Designing a nanobody against a CYTH domain-containing protein

The target is a CYTH domain-containing protein from Hyphomicrobiales.

Target sequence: MPVEIERKYLVTSDAWREDMAGTPYRQGYMCVSELATVRVRQAGERAFLTIKGATAGLSRAEFEYEIPVPDAEIMLRDHCTKPLIEKTRYEVPFGGKIWTVDVFDAANAGLIVAEVELTHADEQVQIPPWAGREVTDDPRYRNSSLISDPMNGSDQ

Starting nanobody, numbered sequentially: DVQLVESGGGLVQAGGSLGLSCAASGTTFSFLHAGWYRQAPGKQREMVATSLPSGNTNYADSAKGRFTISRDNAKNTVYLQMNSLKPEDTAVYYCNYIDLSDDDDRTVYWGQGTQVTVSS

Structure prediction before any mutation:
Amino acid sequence: MPVEIERKYLVTSDAWREDMAGTPYRQGYMCVSELATVRVRQAGERAFLTIKGATAGLSRAEFEYEIPVPDAEIMLRDHCTKPLIEKTRYEVPFGGKIWTVDVFDAANAGLIVAEVELTHADEQVQIPPWAGREVTDDPRYRNSSLISDPMNGSDQ
Amino acid sequence: DVQLVESGGGLVQAGGSLGLSCAASGTTFSFLHAGWYRQAPGKQREMVATSLPSGNTNYADSAKGRFTISRDNAKNTVYLQMNSLKPEDTAVYYCNYIDLSDDDDRTVYWGQGTQVTVSS
């Protein structure tokens, strides 16, 4: 049985970054309904169309198709709700796990969020020193919320 | 329903090699974080190698230079080639897939595990 056991943290320093290359992401939703969502994502030089059905019990149908980048560019420009989610994703090894560190830009500039998946609910996880406040259960930091209610509170 | 099927485990003498494979069925994900983990009796499950959607790979220090992870996205399959095996490599090996396509609702899939036993 798949389980969703994850923890999410704000990132308070750049000690994780070193010489890592990140993958730029641009993503948006073409359609959101009770029956399905349709998302376009460009990740680096690849692009994807993802359809997810409504959750039925413990599962939801998911279909994902790689699509040409030029098509995705048109879809993101003209056929998605705005603003898009724009971020750079880094894959950071720590403590025997891979953390994803998302550095948001555009509407959410200044936000950096790290996330890790656990193998079981009471696993002892080594927390990186660059991780700050845990926001696992704060809905404001869901990507779906960041589209409609950006966390751009940084006014440097 | 998504199922992960490991194969390739078994008994091998020290210095030998084994190739493991893990095939996912029931869906196809292009943004899979795939990995191999192992668990020896009385120890926590530890990462051995990961293959990331970016194409990047990561290895535990104990595996570097001896193990190679690779993936075939068209077959939804990840492989672990294990060379120069040592008795300390004896463990149950698990594959996992993490669906990173949904940043808000990430799903982790685990296989049932395959035993690797390295005799001296």

All structures and outcomes here are a model's predictions, plausible but untested by experiment.

1. Should the binder's R106→P, in CDR3, go into affinity maturation? Result: No; it is predicted to undermine binding severely. R106 forms salt bridges with the target's E115 and E117 and hydrogen bonds with its T100 and E4. Proline has neither the charge nor a backbone NH, which may be why the variant finds no reliable pose.

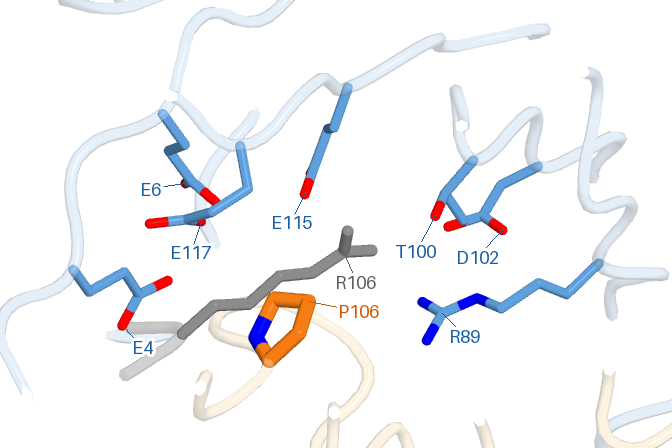
R106→P near the target's E4, E115 and E117, with the old side chain gray, the new one orange and target residues blue. Dashes in these pictures mark polar contacts in a single prediction; some don't hold up in repeat predictions, and the text doesn't count them.

2. Does D104→N in CDR3 give the target a stronger partner than the best design so far? Result: No, a much weaker one in the model. D104 hydrogen-bonds to the backbone of the target's helical N143 and S144, and lies against its R142. Asparagine is similar in shape but cannot be docked convincingly, suggesting that the negative charge matters.

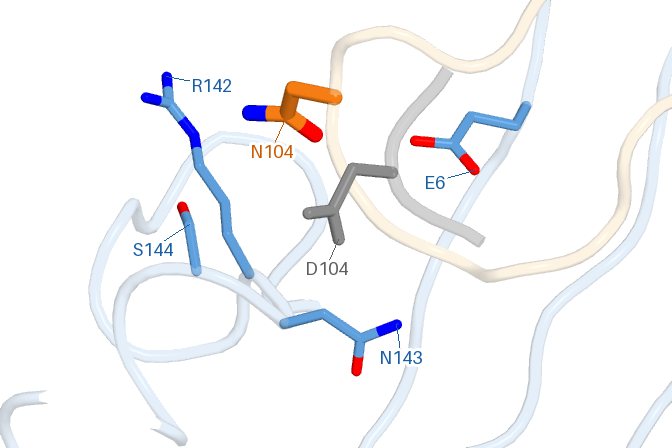
D104→N beside the target's R142, N143 and S144.

3. With F29→K in CDR1 and D103→Q and R106→Y in CDR3, does the binder become less sticky? Result: Yes, far less sticky, as computed. F29 has no steady contact, but D103 forms salt bridges with the target's R41, K87 and R89. Neutralizing both D103 and R106 could explain the uncertain pose, though the blame cannot be divided.

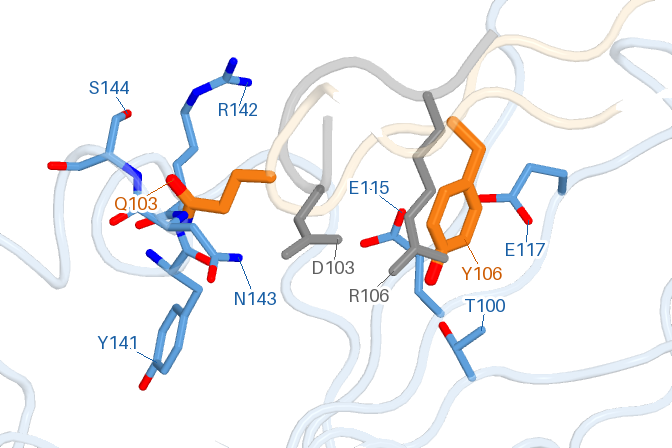
R106→Y and D103→Q, overlaid on the earlier pose, with the target's E115, E117 and N143.

4. Should H33→Y in CDR1, L52→I in CDR2 and D105→G in CDR3 be adopted together? Result: No; predicted binding falls sharply. H33 and L52 rest on the target's I98, while D105 pairs with its R142. Glycine removes that charge and may loosen the loop, but with no trustworthy pose, no single replacement can be blamed.

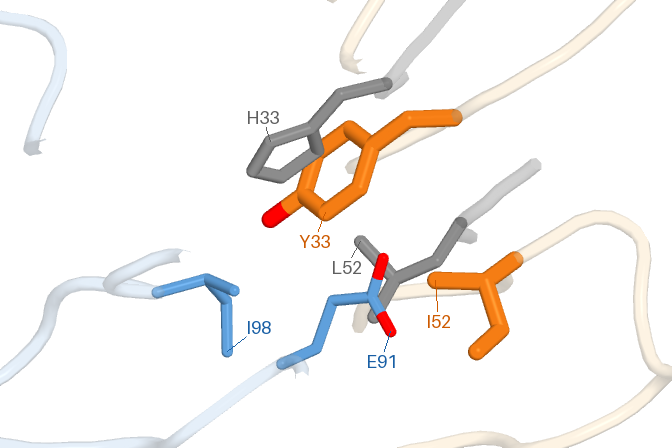
L52→I and H33→Y near the target's E91 and I98.

5. Do D104→S, R106→G and Y109→E, all in CDR3, make a stronger partner? Result: No, a far weaker one is expected. The variant gives up the charged side chains probed in rounds 1 and 2, plus the ring that lies on the target's P2. Any of these losses might explain why its placement is unresolved.

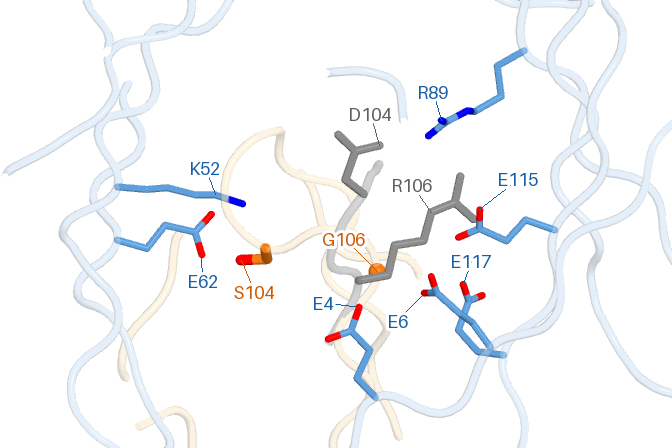
R106→G and D104→S, overlaid on the earlier pose, with the target's E4, E115 and E117.

6. Does P53→K in CDR2 make the binder less sticky? Result: Yes, the model finds it less sticky. P53 only grazes the target's R46 and E91, so its contacts do not explain the loss of a dependable pose. Perhaps proline's rigidity shapes the loop.

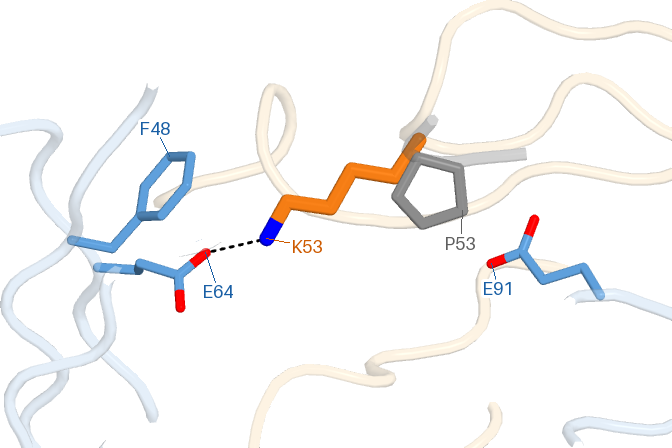
P53→K with the target's F48, E64 and E91.

7. Is S101→D in CDR3 worth taking forward? Result: No; it is predicted to weaken binding. S101 hydrogen-bonds through its backbone to the target's R39 and R41, and through its side chain to the target's E62. Aspartate yields no clear pose, plausibly because E62 and nearby E64 repel it.

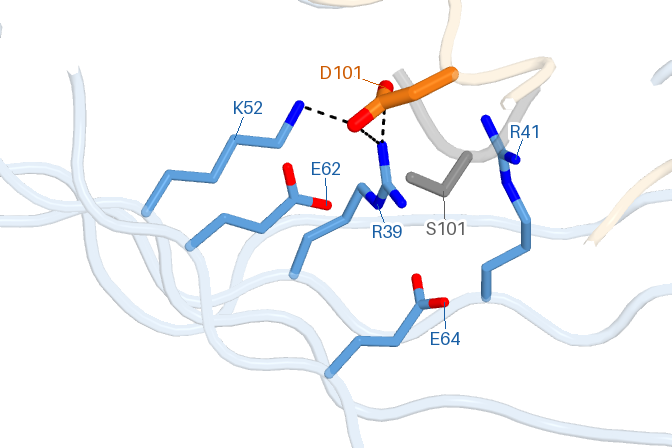
S101→D among the target's R39, R41, E62 and E64.

8. Do L100→W, D104→F and D105→I in CDR3 give the target a stronger partner? Result: No, a weaker one by prediction. L100 makes a backbone hydrogen bond to the target's R41, and both aspartates engage its R142. Hydrophobic side chains probably suit that charged spot poorly, but the pose is doubtful and the effects are inseparable.

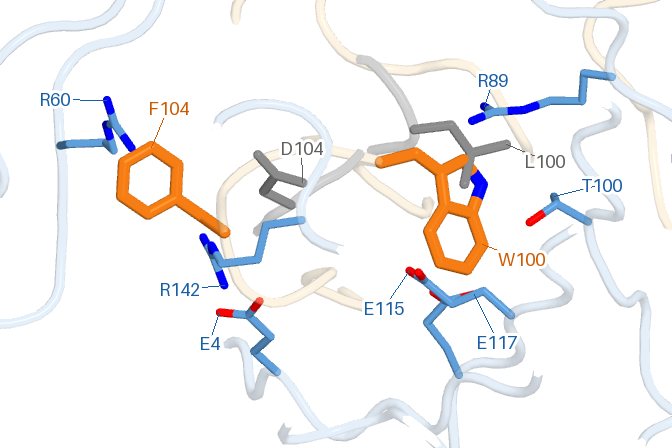
D104→F and L100→W, overlaid on the earlier pose, with the target's R89, E117 and R142.

9. With D104→W alone, does the binder lose stickiness? Result: Yes, a great deal in the model. No credible pose emerges, and the bulky ring presumably cannot copy aspartate's hydrogen bonds to the target's N143 and S144. Every substitute tried here lacks the negative charge.

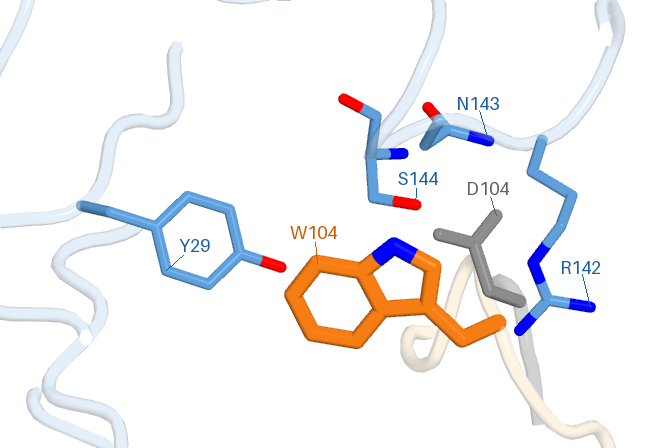
D104→W near the target's R142, N143 and S144.

10. Should V108→T in CDR3 go into affinity maturation? Result: Yes; it is predicted to boost binding and joins the best design so far. Threonine keeps the backbone pairing with the target's V3 and now leans on V3 instead of E117. Its hydroxyl may suit these polar surroundings. The contacts do not fully explain the gain, since the binder's D103 loses its packing against the target's N143, and D105 its salt bridge to R142.

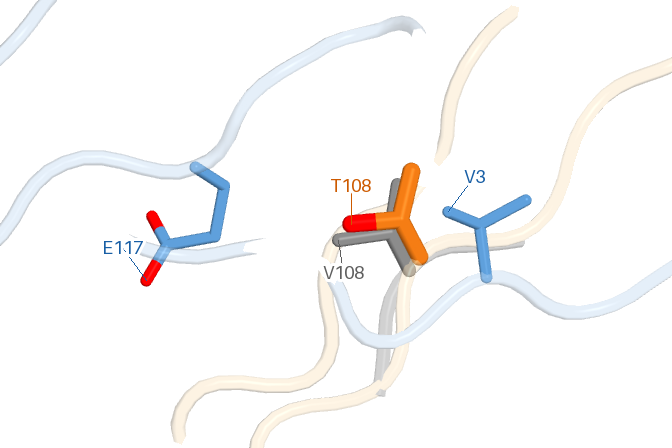
V108→T with the target's V3 and E117.

11. Do L100→W, S101→N and T107→I in CDR3 make a stronger partner than the best design so far? Result: Yes, a stronger one as modelled, and all are kept. Where L100 now only brushes the target, tryptophan lies against its E91, I98 and T100 and hydrogen-bonds to its E117 and R89. N101 trades the bond to the target's E62 for side-chain bonds to R39, R41 and E64; unlike aspartate, an amide both donates and accepts. I107 stays on the target's P2 but drops threonine's bond to E4. Elsewhere, the binder's D102 gains a salt bridge to the target's R60, while CDR1 loses some packing. Credit belongs to the set.

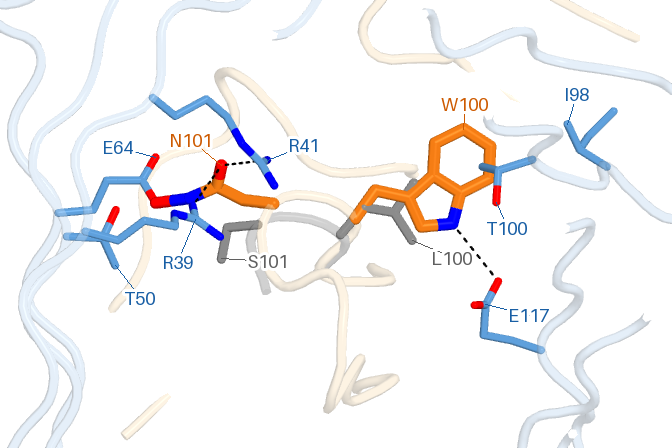
S101→N and L100→W with the target's R39, R41, E64, I98 and E117.

12. Does T57→I in CDR2 make the binder less sticky? Result: No, it is predicted to be about equally sticky, so T57 stays. Neither side chain touches the target consistently. The neighboring N56 gains a hydrogen bond to the target's E91, without evident benefit.

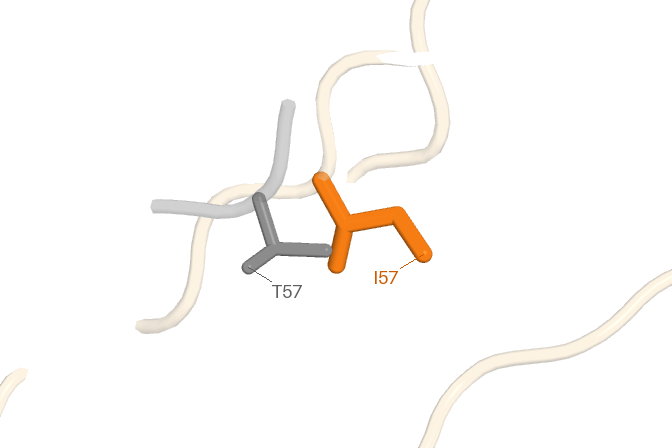
T57→I, with no target residue close enough to draw.

13. Should R106→Q in CDR3 be adopted? Result: No; computed binding suffers badly, and the pose becomes uncertain. Glutamine can hydrogen-bond and keeps a normal backbone, but cannot form salt bridges with the target's E115 and E117. Lost positive charge is a likely explanation, common to every replacement tried here.

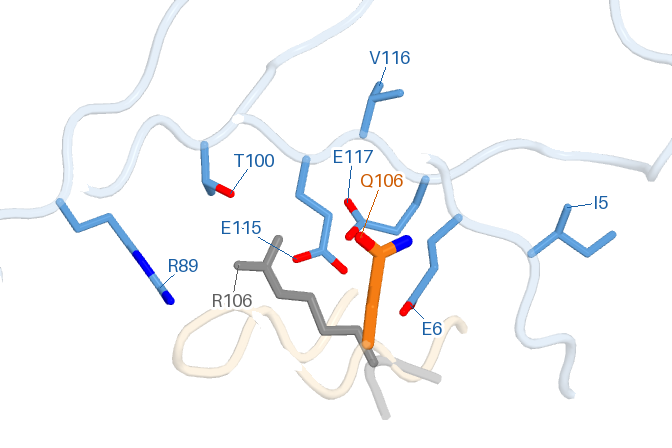
R106→Q, overlaid on the earlier pose, with the target's T100, E115 and E117.

14. Does T108→A in CDR3 give the target a stronger partner? Result: No, a much weaker one is predicted. The backbone pairing with the target's V3 survives, but the packing against it goes, as does the backbone bond from the binder's D105 to the target's R60. Valine and threonine are both beta-branched, so alanine may be too small or less suited to a strand.

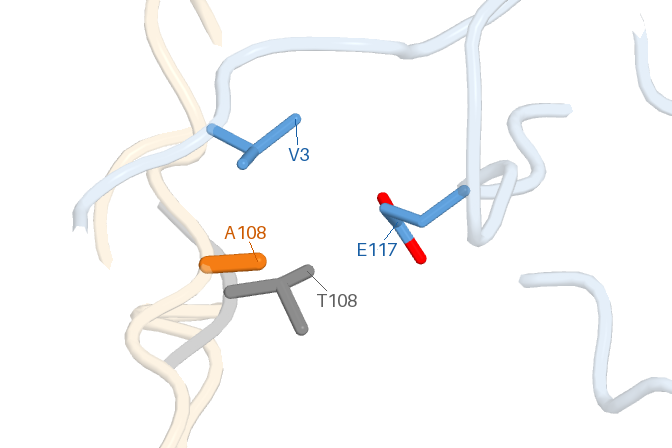
T108→A with the target's V3 and E117.

15. With H33→Y alone in CDR1, does the binder become less sticky? Result: No, it is predicted to become stickier, and the replacement is kept. Histidine by now hardly reaches the target's I98, whereas tyrosine's larger ring settles against it, probably restoring useful hydrophobic contact. Round 4 included the same replacement, but with companions and an earlier CDR3, so a poor combination need not condemn each member.

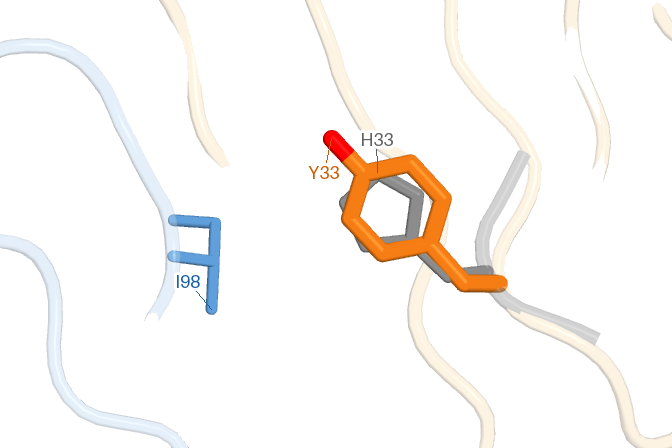
H33→Y beside the target's I98.

The best design overall carries H33→Y, L100→W, S101→N, T107→I and V108→T. It is predicted to bind far better than the start, with a confidently modelled interface.

Final sequence: DVQLVESGGGLVQAGGSLGLSCAASGTTFSFLYAGWYRQAPGKQREMVATSLPSGNTNYADSAKGRFTISRDNAKNTVYLQMNSLKPEDTAVYYCNYIDWNDDDDRITYWGQGTQVTVSS

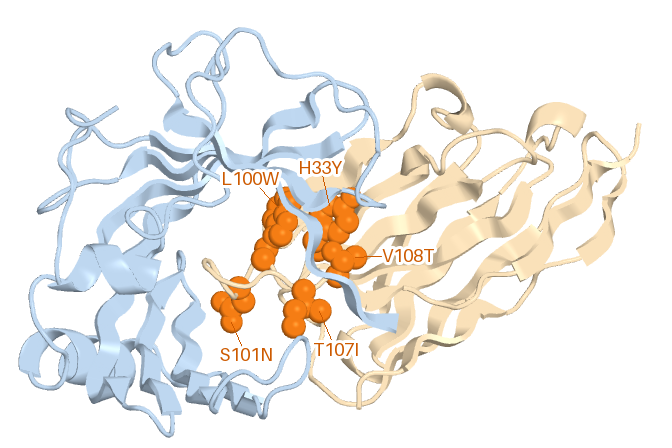
The whole final complex, with the target pale blue, the binder pale orange and the changed side chains as orange spheres.

What does this target want? The predictions favor a CDR3 with precisely placed charges: R106 for the target's E115 and E117, and D104 for its R142 to S144 segment. The binder's D102, D103 and D105 also meet basic target residues, though none is tested alone. A beta-branched residue at binder position 108, preferably threonine, suits the pairing with the target's V3. Aromatic rings at binder positions 33 and 100 cover the target's I98, and a neutral amide at 101 links its R39, R41 and E64, although W100, N101 and I107 are supported only as a group.

The predictions argue against neutralizing the binder's D104 or R106, putting an acid at 101, shrinking 108 to alanine or exchanging P53 for lysine. Isoleucine at 57, away from the contact surface, offers no expected gain.